The target is the dinitrogenase iron-molybdenum cofactor biosynthesis protein from Sulfuricurvum.

Target sequence: MHQRIVFPTNEHHGLLSKRDAHFGRANFYTVVKIGADGTIEDVAVVKNEGHKESGCGGAVENICALGADALIVSGIGGSPLKGFAQKGLSVYYDNTSFNVQQSLLAFLDKQLPKMQPEMSCSHH

Starting nanobody binder, numbered sequentially along the chain: QVQLVESGGGLVQAGGSLRLSCVVSGSVFSTATMGWYRQAPGKQRELVAAINDNGVTLYVDSVKGRFTISKDNAKKTVYLQMNSLKPEDTADYFCNLQDLRRRSLEVWGQGTQVTVSS

Predicted structure:
């Protein structure tokens, strides 16, 4: 079984690319395909062409169109997180790794918490 | 100060083996992610293999089953065992250290040349 993992990045240097804290405004999305044994099968860099005009919903659609199983972020708002959950894309949190390689190893080491959208509750 | 010194490169015929070594000076070895990268002329530097402080490994597909990354914490040394070498493995091989506890720390060695003749 293999996974496709998306990293928002500032650079197009593959695994050495520095991660961008702002998933929707990143210059690039670096997409890593890994096998069940942790072997890297492919690394693709996709330029983010949906800048300011897209808003949050556009970023969710653009990232989901990459066909990924997981997205690694340093931060995300509730609305985009719900958007990803509705599309079946799992979101993981990493605020310590500075490049894709570190983040990928942390993910494979199961050190990255999976983010869950907060379910709306009415309290009286 | 952290320094990385690679050794073990050389000329080898296709099908042969080499073991690269990278000795790390400094106290960060036990918490660091260690990696081997390579760069052929005219190409970008690419990952070959990496190993984190818990021993979790990562390989590119082109070397899976042929190369093995390992480390010796007592000697502060990371190894790359390269078997079944191919001419396309010809490159400068660089040791890389990334310290998760000091998020901005990344150190490169000076490299060791591996040349695989057909």
């Amino acid at each position: 079984m293999h996974q496709r993992i998306v990293f928002p990045t500032n650079e197009h240097h593959g695994l050495l690319s520095k991660r961008d804290a702002h998933f929707g405004r990143a210059n690039f999305y670096t997409v890593v395909k890994i096998g069940a044994d942790g072997t890297i099968e492919d690394v693709a860099v996709v330029k983010n062409e949906g800048h300011k005009e897209s808003g949050c919903g556009g970023a969710v659609e653009n990232i989901c169109a990459l066909g990924a199983d997981a997205l690694i972020v340093s931060g995300i708002g509730g609305s985009p997180l719900k958007g990803f959950a509705q599309k079946g894309l799992s979101v993981y949190y990493d605020n310590t790794s500075f490049n894709v390689q570190q983040s990928l190893l942390a993910f494979l080491d199961k050190q990255l918490p999976k983010m869950q959208p907060e379910m709306s509750c009415s309290h009286h | 100060q952290v320094q990385l010194v690679e050794s073990g490169g050389g000329l080898v015929q296709a099908g042969g083996s080499l073991r690269l070594s990278c000795v790390v000076s400094g106290s960060v070895f036990s918490t660091a992610t260690m990696g081997w990268y390579r760069q052929a002329p005219g190409k970008q530097r690419e990952l070959v293999a990496a190993i984190n402080d818990n021993g979790v490994t990562l390989y590119v597909d082109s070397v899976k089953g042929r190369f093995t990354i390992s480390k010796d914490n007592a000697k502060k040394t990371v190894y790359l065992q390269m078997n079944s070498l191919k001419p396309e493995d010809t490159a400068d091989y660089f040791c890389n250290l990334q310290d998760l506890r000091r998020r901005s720390l990344e150190v490169w060695g000076q490299g060791t040349q591996v040349t695989v003749s057909s």

All structures and binding outcomes here are computed predictions, not measurements.

## Trial 1: positions 58 and 100

Are leucine 58 to isoleucine in the binder's CDR2 and leucine 100 to arginine in its CDR3 tolerated without loss of predicted affinity?

Result: Yes, and predicted affinity even improves. Ile58 keeps the hydrophobic contacts with target Ile40 and Leu105 but gives up Leu104. Arg100 still lies against target Gln102 and adds a hydrogen bond to Gln111, which leucine's side chain cannot make. Either mutation could be responsible, and both are carried forward.

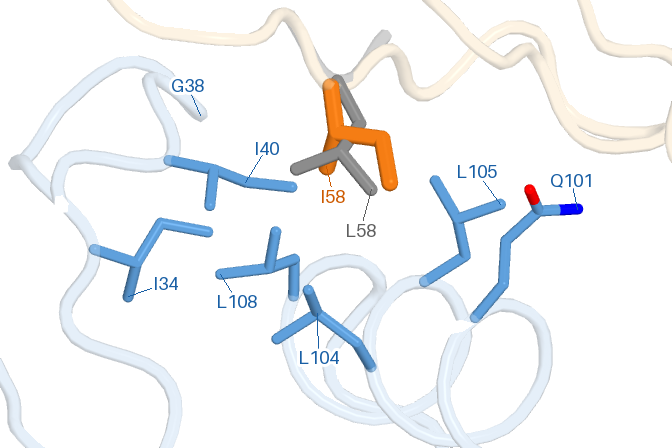
Leucine 58 to isoleucine near target Ile40, Leu104 and Leu105, with the old side chain gray, the new one orange and target residues blue. Dashes in these pictures mark polar contacts in a single prediction; only those that persist from model to model count as bonds in the text.

## Trial 2: positions 103 and 104

What is the expected effect of arginine 103 to tyrosine and serine 104 to tyrosine, both in CDR3?

Result: Binding is expected to stay about the same. Both original residues only graze target Phe98. Tyr104 now rests against that ring, while Tyr103 finds no lasting contact. The added aromatic contact brings no net benefit, and neither mutation is kept.

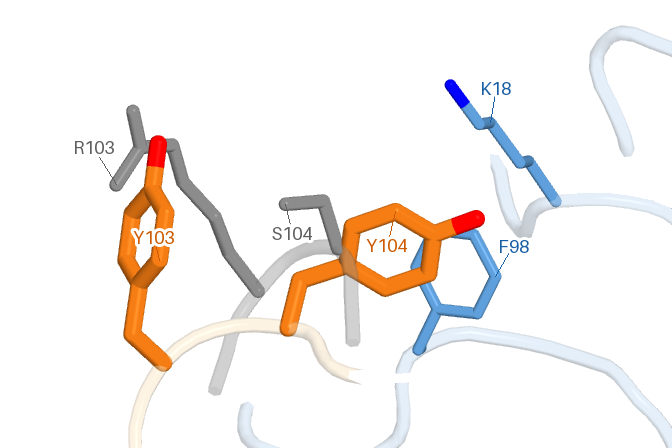
Arginine 103 to tyrosine and serine 104 to tyrosine, with target Lys18 and Phe98.

## Trial 3: positions 33 and 52

Is the variant with threonine 33 to glycine in CDR1 and asparagine 52 to leucine in CDR2 predicted to bind more strongly?

Result: No, it appears to bind far more weakly, and the model cannot place it reliably. Thr33 had only brushed the target, but Asn52 lay against target Leu105 and hydrogen-bonded to Asp109. Leucine cannot make that bond, and glycine may loosen CDR1, though their effects cannot be separated. Both are discarded.

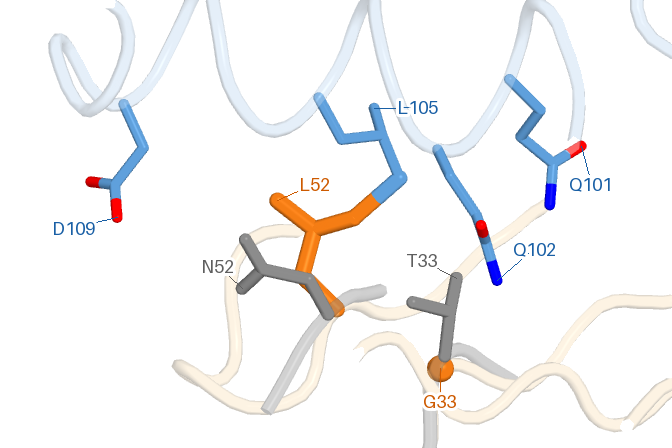
Threonine 33 to glycine and asparagine 52 to leucine, with target Gln101, Gln102, Leu105 and Asp109.

## Trial 4: positions 33 and 98

Are threonine 33 to tyrosine in CDR1 and glutamine 98 to tyrosine in CDR3 tolerated without loss of predicted affinity?

Result: Yes, with predicted affinity essentially unchanged. Tyr33 reaches target Leu105 and Ala106 and hydrogen-bonds to Gln111. Tyr98 trades a hydrogen bond to target Asn99 for one to the Thr96 backbone, and contacts Phe98 and Gln102. However, binder Val56 leaves target Leu108 and binder Arg100 leaves Gln102, perhaps offsetting the gains. The pair is not kept.

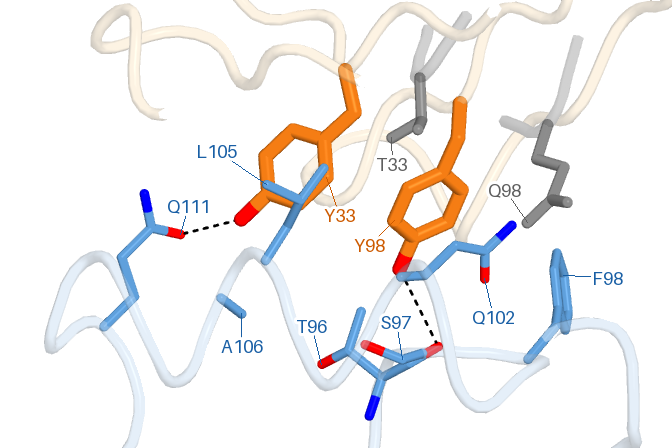
Threonine 33 to tyrosine and glutamine 98 to tyrosine, with target Thr96, Phe98, Gln102, Leu105 and Gln111.

## Trial 5: positions 56 and 96

How are valine 56 to isoleucine in CDR2 and asparagine 96 to serine in CDR3 expected to affect binding?

Result: They are expected to have little effect. Although larger, Ile56 retains target Asp109 and loses Leu108. The shorter Ser96 gives up a faint contact with target Gln101, and the salt bridge from binder Lys64 to target Asp37 also disappears. The best design so far stands.

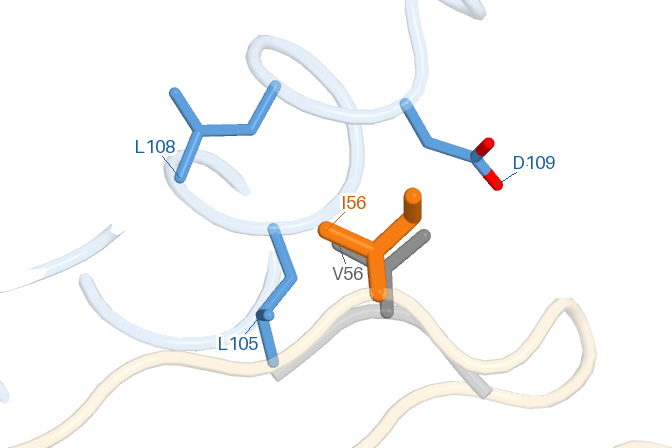
Valine 56 to isoleucine, with target Leu105, Leu108 and Asp109.

## Trial 6: position 54

Is the asparagine 54 to arginine variant, in CDR2, predicted to bind more strongly?

Result: No, it appears comparable. A hydrogen bond to target Asp109 becomes a salt bridge, while binder Val56 loses contact with target Leu108. Opposite charges attract, but the cost of shedding water and immobilizing a long side chain may cancel the benefit. Asn54 stays.

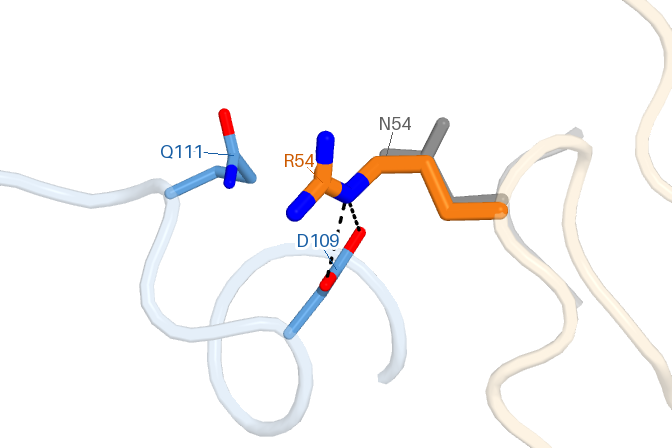
Asparagine 54 to arginine, with target Asp109 and Gln111.

## Trial 7: positions 100 and 103

Does predicted affinity hold up under arginine 100 to histidine and arginine 103 to glutamine, both in CDR3?

Result: Yes, it is about the same. His100 stays against target Gln102 but lacks the hydrogen bond to Gln111, and Gln103 loses a slight contact with target Phe98. Binder Gln98 gains a hydrogen bond to target Gln102, while binder Lys64 loses its salt bridge. Neither arginine seems essential, but both remain.

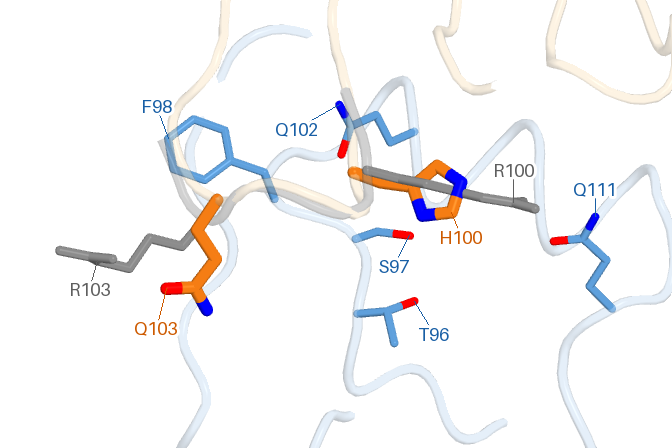
Arginine 100 to histidine and arginine 103 to glutamine, with target Phe98, Gln102 and Gln111.

## Trial 8: positions 56 and 59

What is the expected effect of valine 56 to proline and tyrosine 59 to leucine, both in CDR2?

Result: They are expected to diminish binding. Pro56 keeps target Asp109 but loses Leu108, and Leu59 preserves the backbone hydrogen bonds to target Gly38 and Ile40. Leu108 was lost without penalty in earlier trials, so the contacts do not explain the decline. Proline may strain the loop, or the tyrosine ring may support it. Both mutations are dropped.

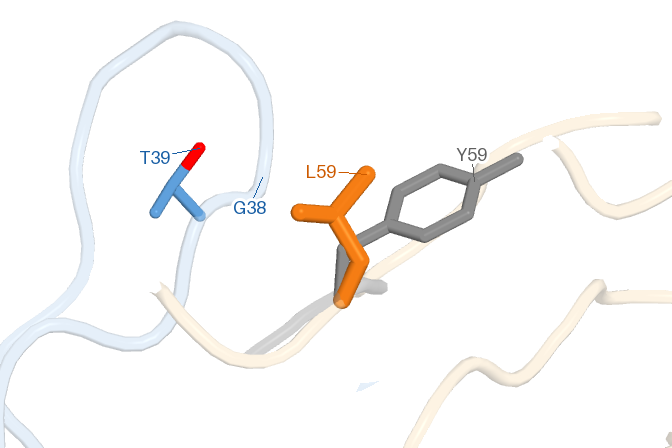
Tyrosine 59 to leucine, with target Gly38 and Thr39.

## Trial 9: position 57

Is the threonine 57 to aspartate variant, in CDR2, predicted to bind more strongly?

Result: No, it appears to bind about as well. Thr57 only skims target Gly38 and Leu105, and Asp57 makes no persistent contact, so the charge probably remains in water. Binder Lys64 again loses its salt bridge to target Asp37 without evident cost. Thr57 is retained.

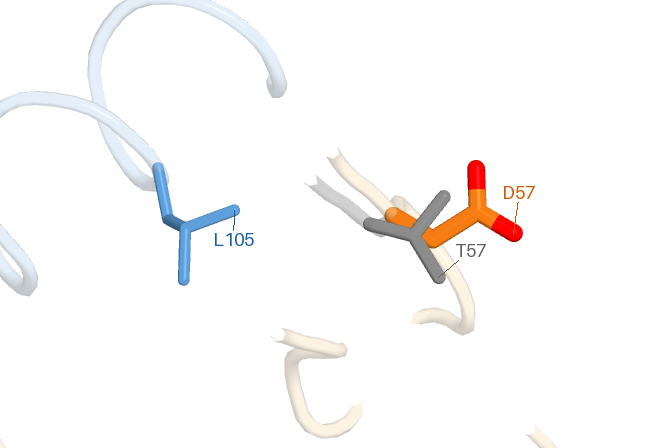
Threonine 57 to aspartate, with target Leu105.

## Trial 10: positions 58 and 106

Are isoleucine 58 to valine in CDR2 and glutamate 106 to proline in CDR3 tolerated without loss of predicted affinity?

Result: Yes, predicted affinity hardly changes. Val58 keeps target Ile40 and Leu105 and adds Leu108, suggesting that a smaller branched side chain also suits this hydrophobic patch. Position 106 is peripheral before and after. Nearby, binder Leu105 gains target Phe98, while binder Arg100 leaves target Gln102. Neither mutation is adopted.

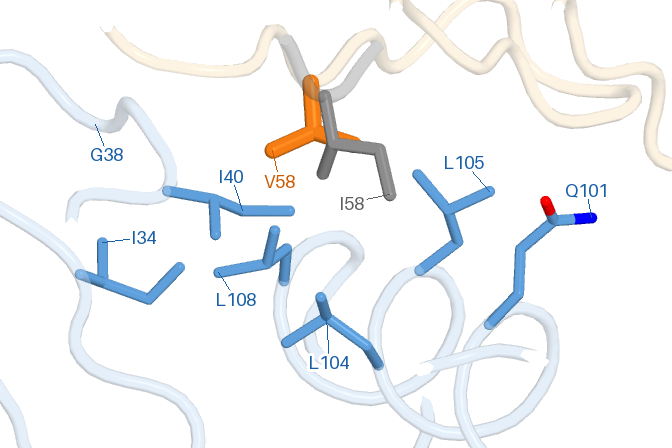
Isoleucine 58 to valine, with target Ile40, Leu105 and Leu108.

## Trial 11: positions 58 and 59

What should be expected of isoleucine 58 to proline and tyrosine 59 to phenylalanine, both in CDR2?

Result: Binding is expected to weaken greatly. Pro58 touches the same target residues as Val58 did, but Phe59 loses the backbone hydrogen bond to target Gly38, keeping the one to Ile40. Proline restricts backbone geometry and may distort this strand-like pairing, although this trial alone cannot assign the blame. Both mutations are rejected.

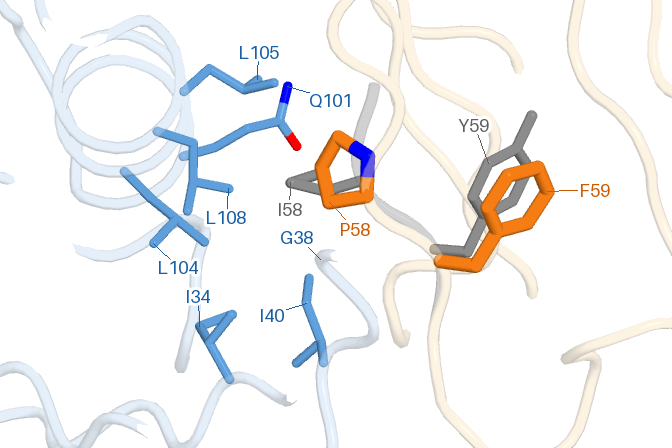
Isoleucine 58 to proline and tyrosine 59 to phenylalanine, with target Gly38, Ile40, Leu105 and Leu108.

## Trial 12: position 50

Is the alanine 50 to arginine variant, in CDR2, predicted to bind more strongly?

Result: No, it appears to bind much more weakly, with no dependable model of the complex. Ala50 sits against Gln101 on the target's helix. A methyl group fits there, whereas a long, charged side chain probably has no room. Ala50 stays.

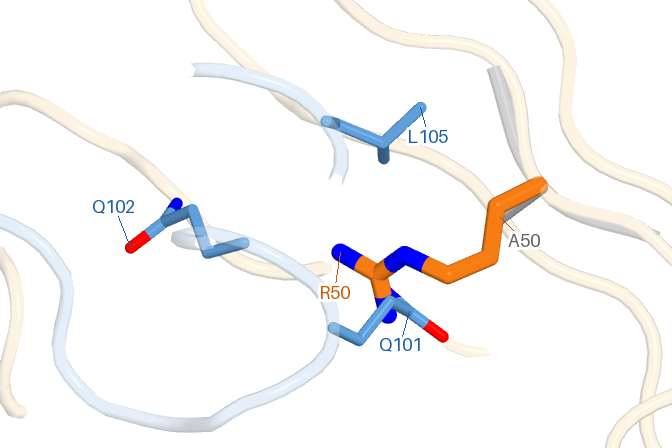
Alanine 50 to arginine, laid onto the earlier design's pose, with target Gln101, Gln102 and Leu105.

## Trial 13: positions 33 and 52

Are threonine 33 to glutamine in CDR1 and asparagine 52 to serine in CDR2 tolerated without loss of predicted affinity?

Result: Yes, and predicted affinity rises. Where threonine barely reached the target's helix, Gln33 hydrogen-bonds to Gln101 and the Gln102 backbone and lies against Gln102 and Leu105. Ser52 keeps target Leu105 but loses the hydrogen bond to Asp109 in this model, while binder Asp53 gains one to target Gln111. Glutamine's reach and polar tip plausibly help, though neither mutation is tested alone. Both join the best design so far.

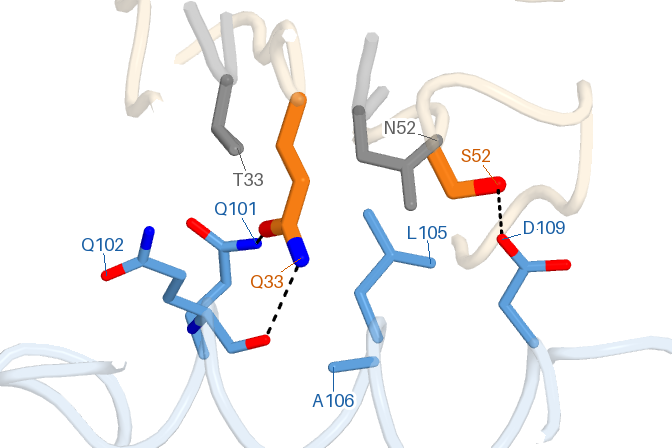
Threonine 33 to glutamine and asparagine 52 to serine, with target Gln101, Gln102, Leu105 and Asp109.

## Trial 14: position 98

What is the expected effect of glutamine 98 to phenylalanine in CDR3?

Result: It is expected to enhance binding. Gln98 rested only against target Gln102, whereas the ring also covers target Ser97 and Phe98. Binder Glu106 gains a hydrogen bond to target Gln102, although binder Arg100 loses contacts. Burying surface against the target's aromatic ring probably helps. Tyrosine made similar contacts without benefit in trial 4, but it carried a hydroxyl and had a different partner at position 33. Phenylalanine is carried forward.

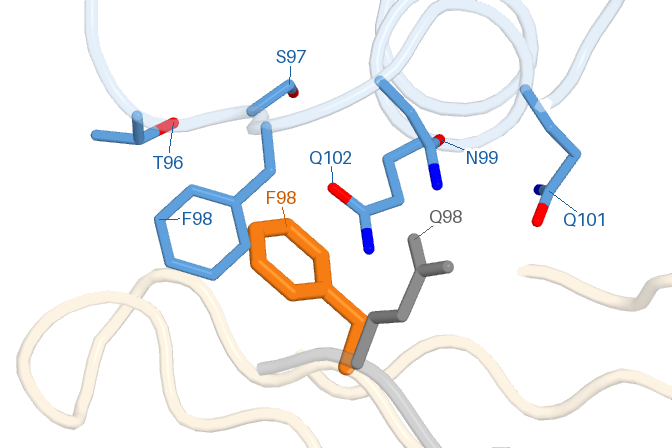
Glutamine 98 to phenylalanine, with target Ser97, Phe98 and Gln102.

## Trial 15: position 59

Is the variant with tyrosine 59 to phenylalanine alone, in CDR2, predicted to bind more strongly?

Result: No, it appears comparable. Phe59 preserves the backbone hydrogen bonds to target Gly38 and Ile40 and settles against Gly38 and Thr39. The hydroxyl seems dispensable, which points to proline as the problem in trial 11, although the surrounding design has since changed. Tyr59 is retained.

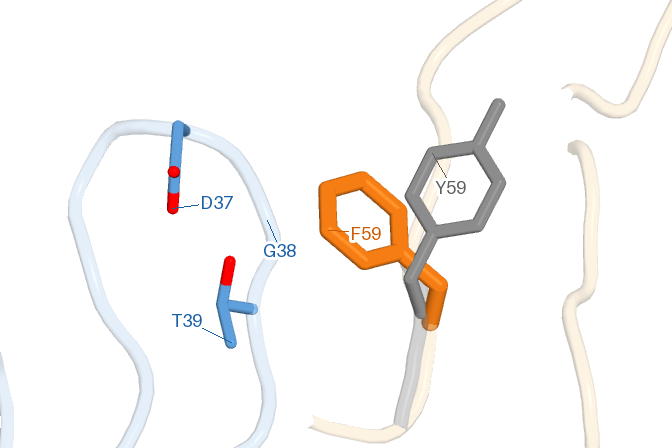
Tyrosine 59 to phenylalanine, with target Asp37, Gly38 and Thr39.

## Trial 16: positions 98 and 104

Are phenylalanine 98 to glutamate and serine 104 to leucine, both in CDR3, tolerated without loss of predicted affinity?

Result: No, predicted affinity falls. Glu98 keeps target Gln102 but loses Ser97 and Phe98. Ser104 had come to touch target Phe98 and hydrogen-bond to the Thr96 backbone, and Leu104 does neither. Uncovering the target's ring is a likely cause, to which both mutations may contribute. Neither is kept.

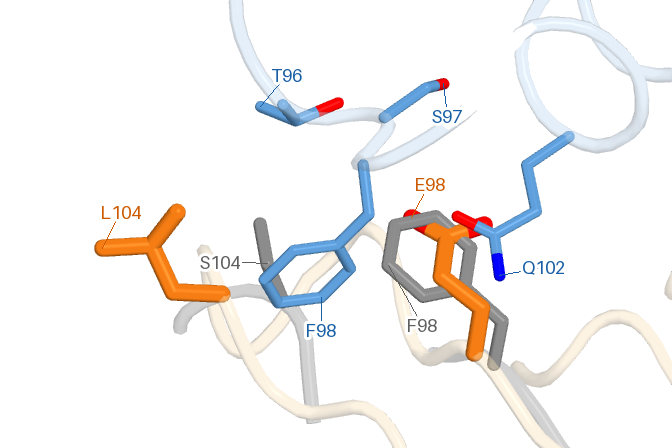
Phenylalanine 98 to glutamate and serine 104 to leucine, with target Thr96, Ser97, Phe98 and Gln102.

## The final design

The best design overall comes from trial 14 and carries Gln33, Ser52, Ile58, Phe98 and Arg100. It is predicted to bind far better than the starting nanobody, with a confidently modelled interface.

Final sequence: QVQLVESGGGLVQAGGSLRLSCVVSGSVFSTAQMGWYRQAPGKQRELVAAISDNGVTIYVDSVKGRFTISKDNAKKTVYLQMNSLKPEDTADYFCNLFDRRRRSLEVWGQGTQVTVSS

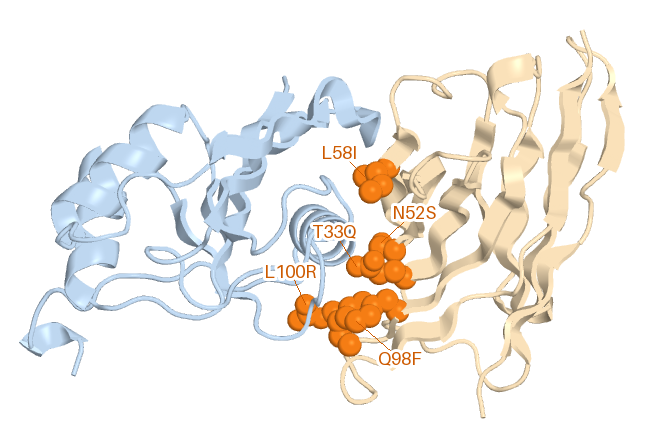
The final complex, with the target pale blue, the binder pale orange and the side chains that differ from the start as orange spheres.

## What this target wants

The predictions favor a binder that covers the target's helix from Gln101 to Asp109 and its neighboring surfaces. Binder position 33 suits a hydrogen-bonding glutamine, position 50 a small side chain, and position 58 a branched hydrophobic one against target Ile40 and Leu105. Polar residues at binder positions 52 and 54 suit target Asp109, and both hydrogen-bond to it in the final model.

On one flank, binder position 59 pairs through its backbone with target Gly38 and Ile40 and accepts tyrosine or phenylalanine. On the other, binder position 98 favors phenylalanine against the target's own Phe98, with Ser104 alongside. Binder framework residues Tyr37 and Leu47, never varied, cover target Leu16 and Leu15.

The predictions argue against arginine at binder position 50 and, less certainly because they come in pairs with other mutations, proline at 56 or 58, glycine at 33, leucine at 52 and glutamate at 98. An added salt bridge or peripheral contact does not by itself improve predicted binding.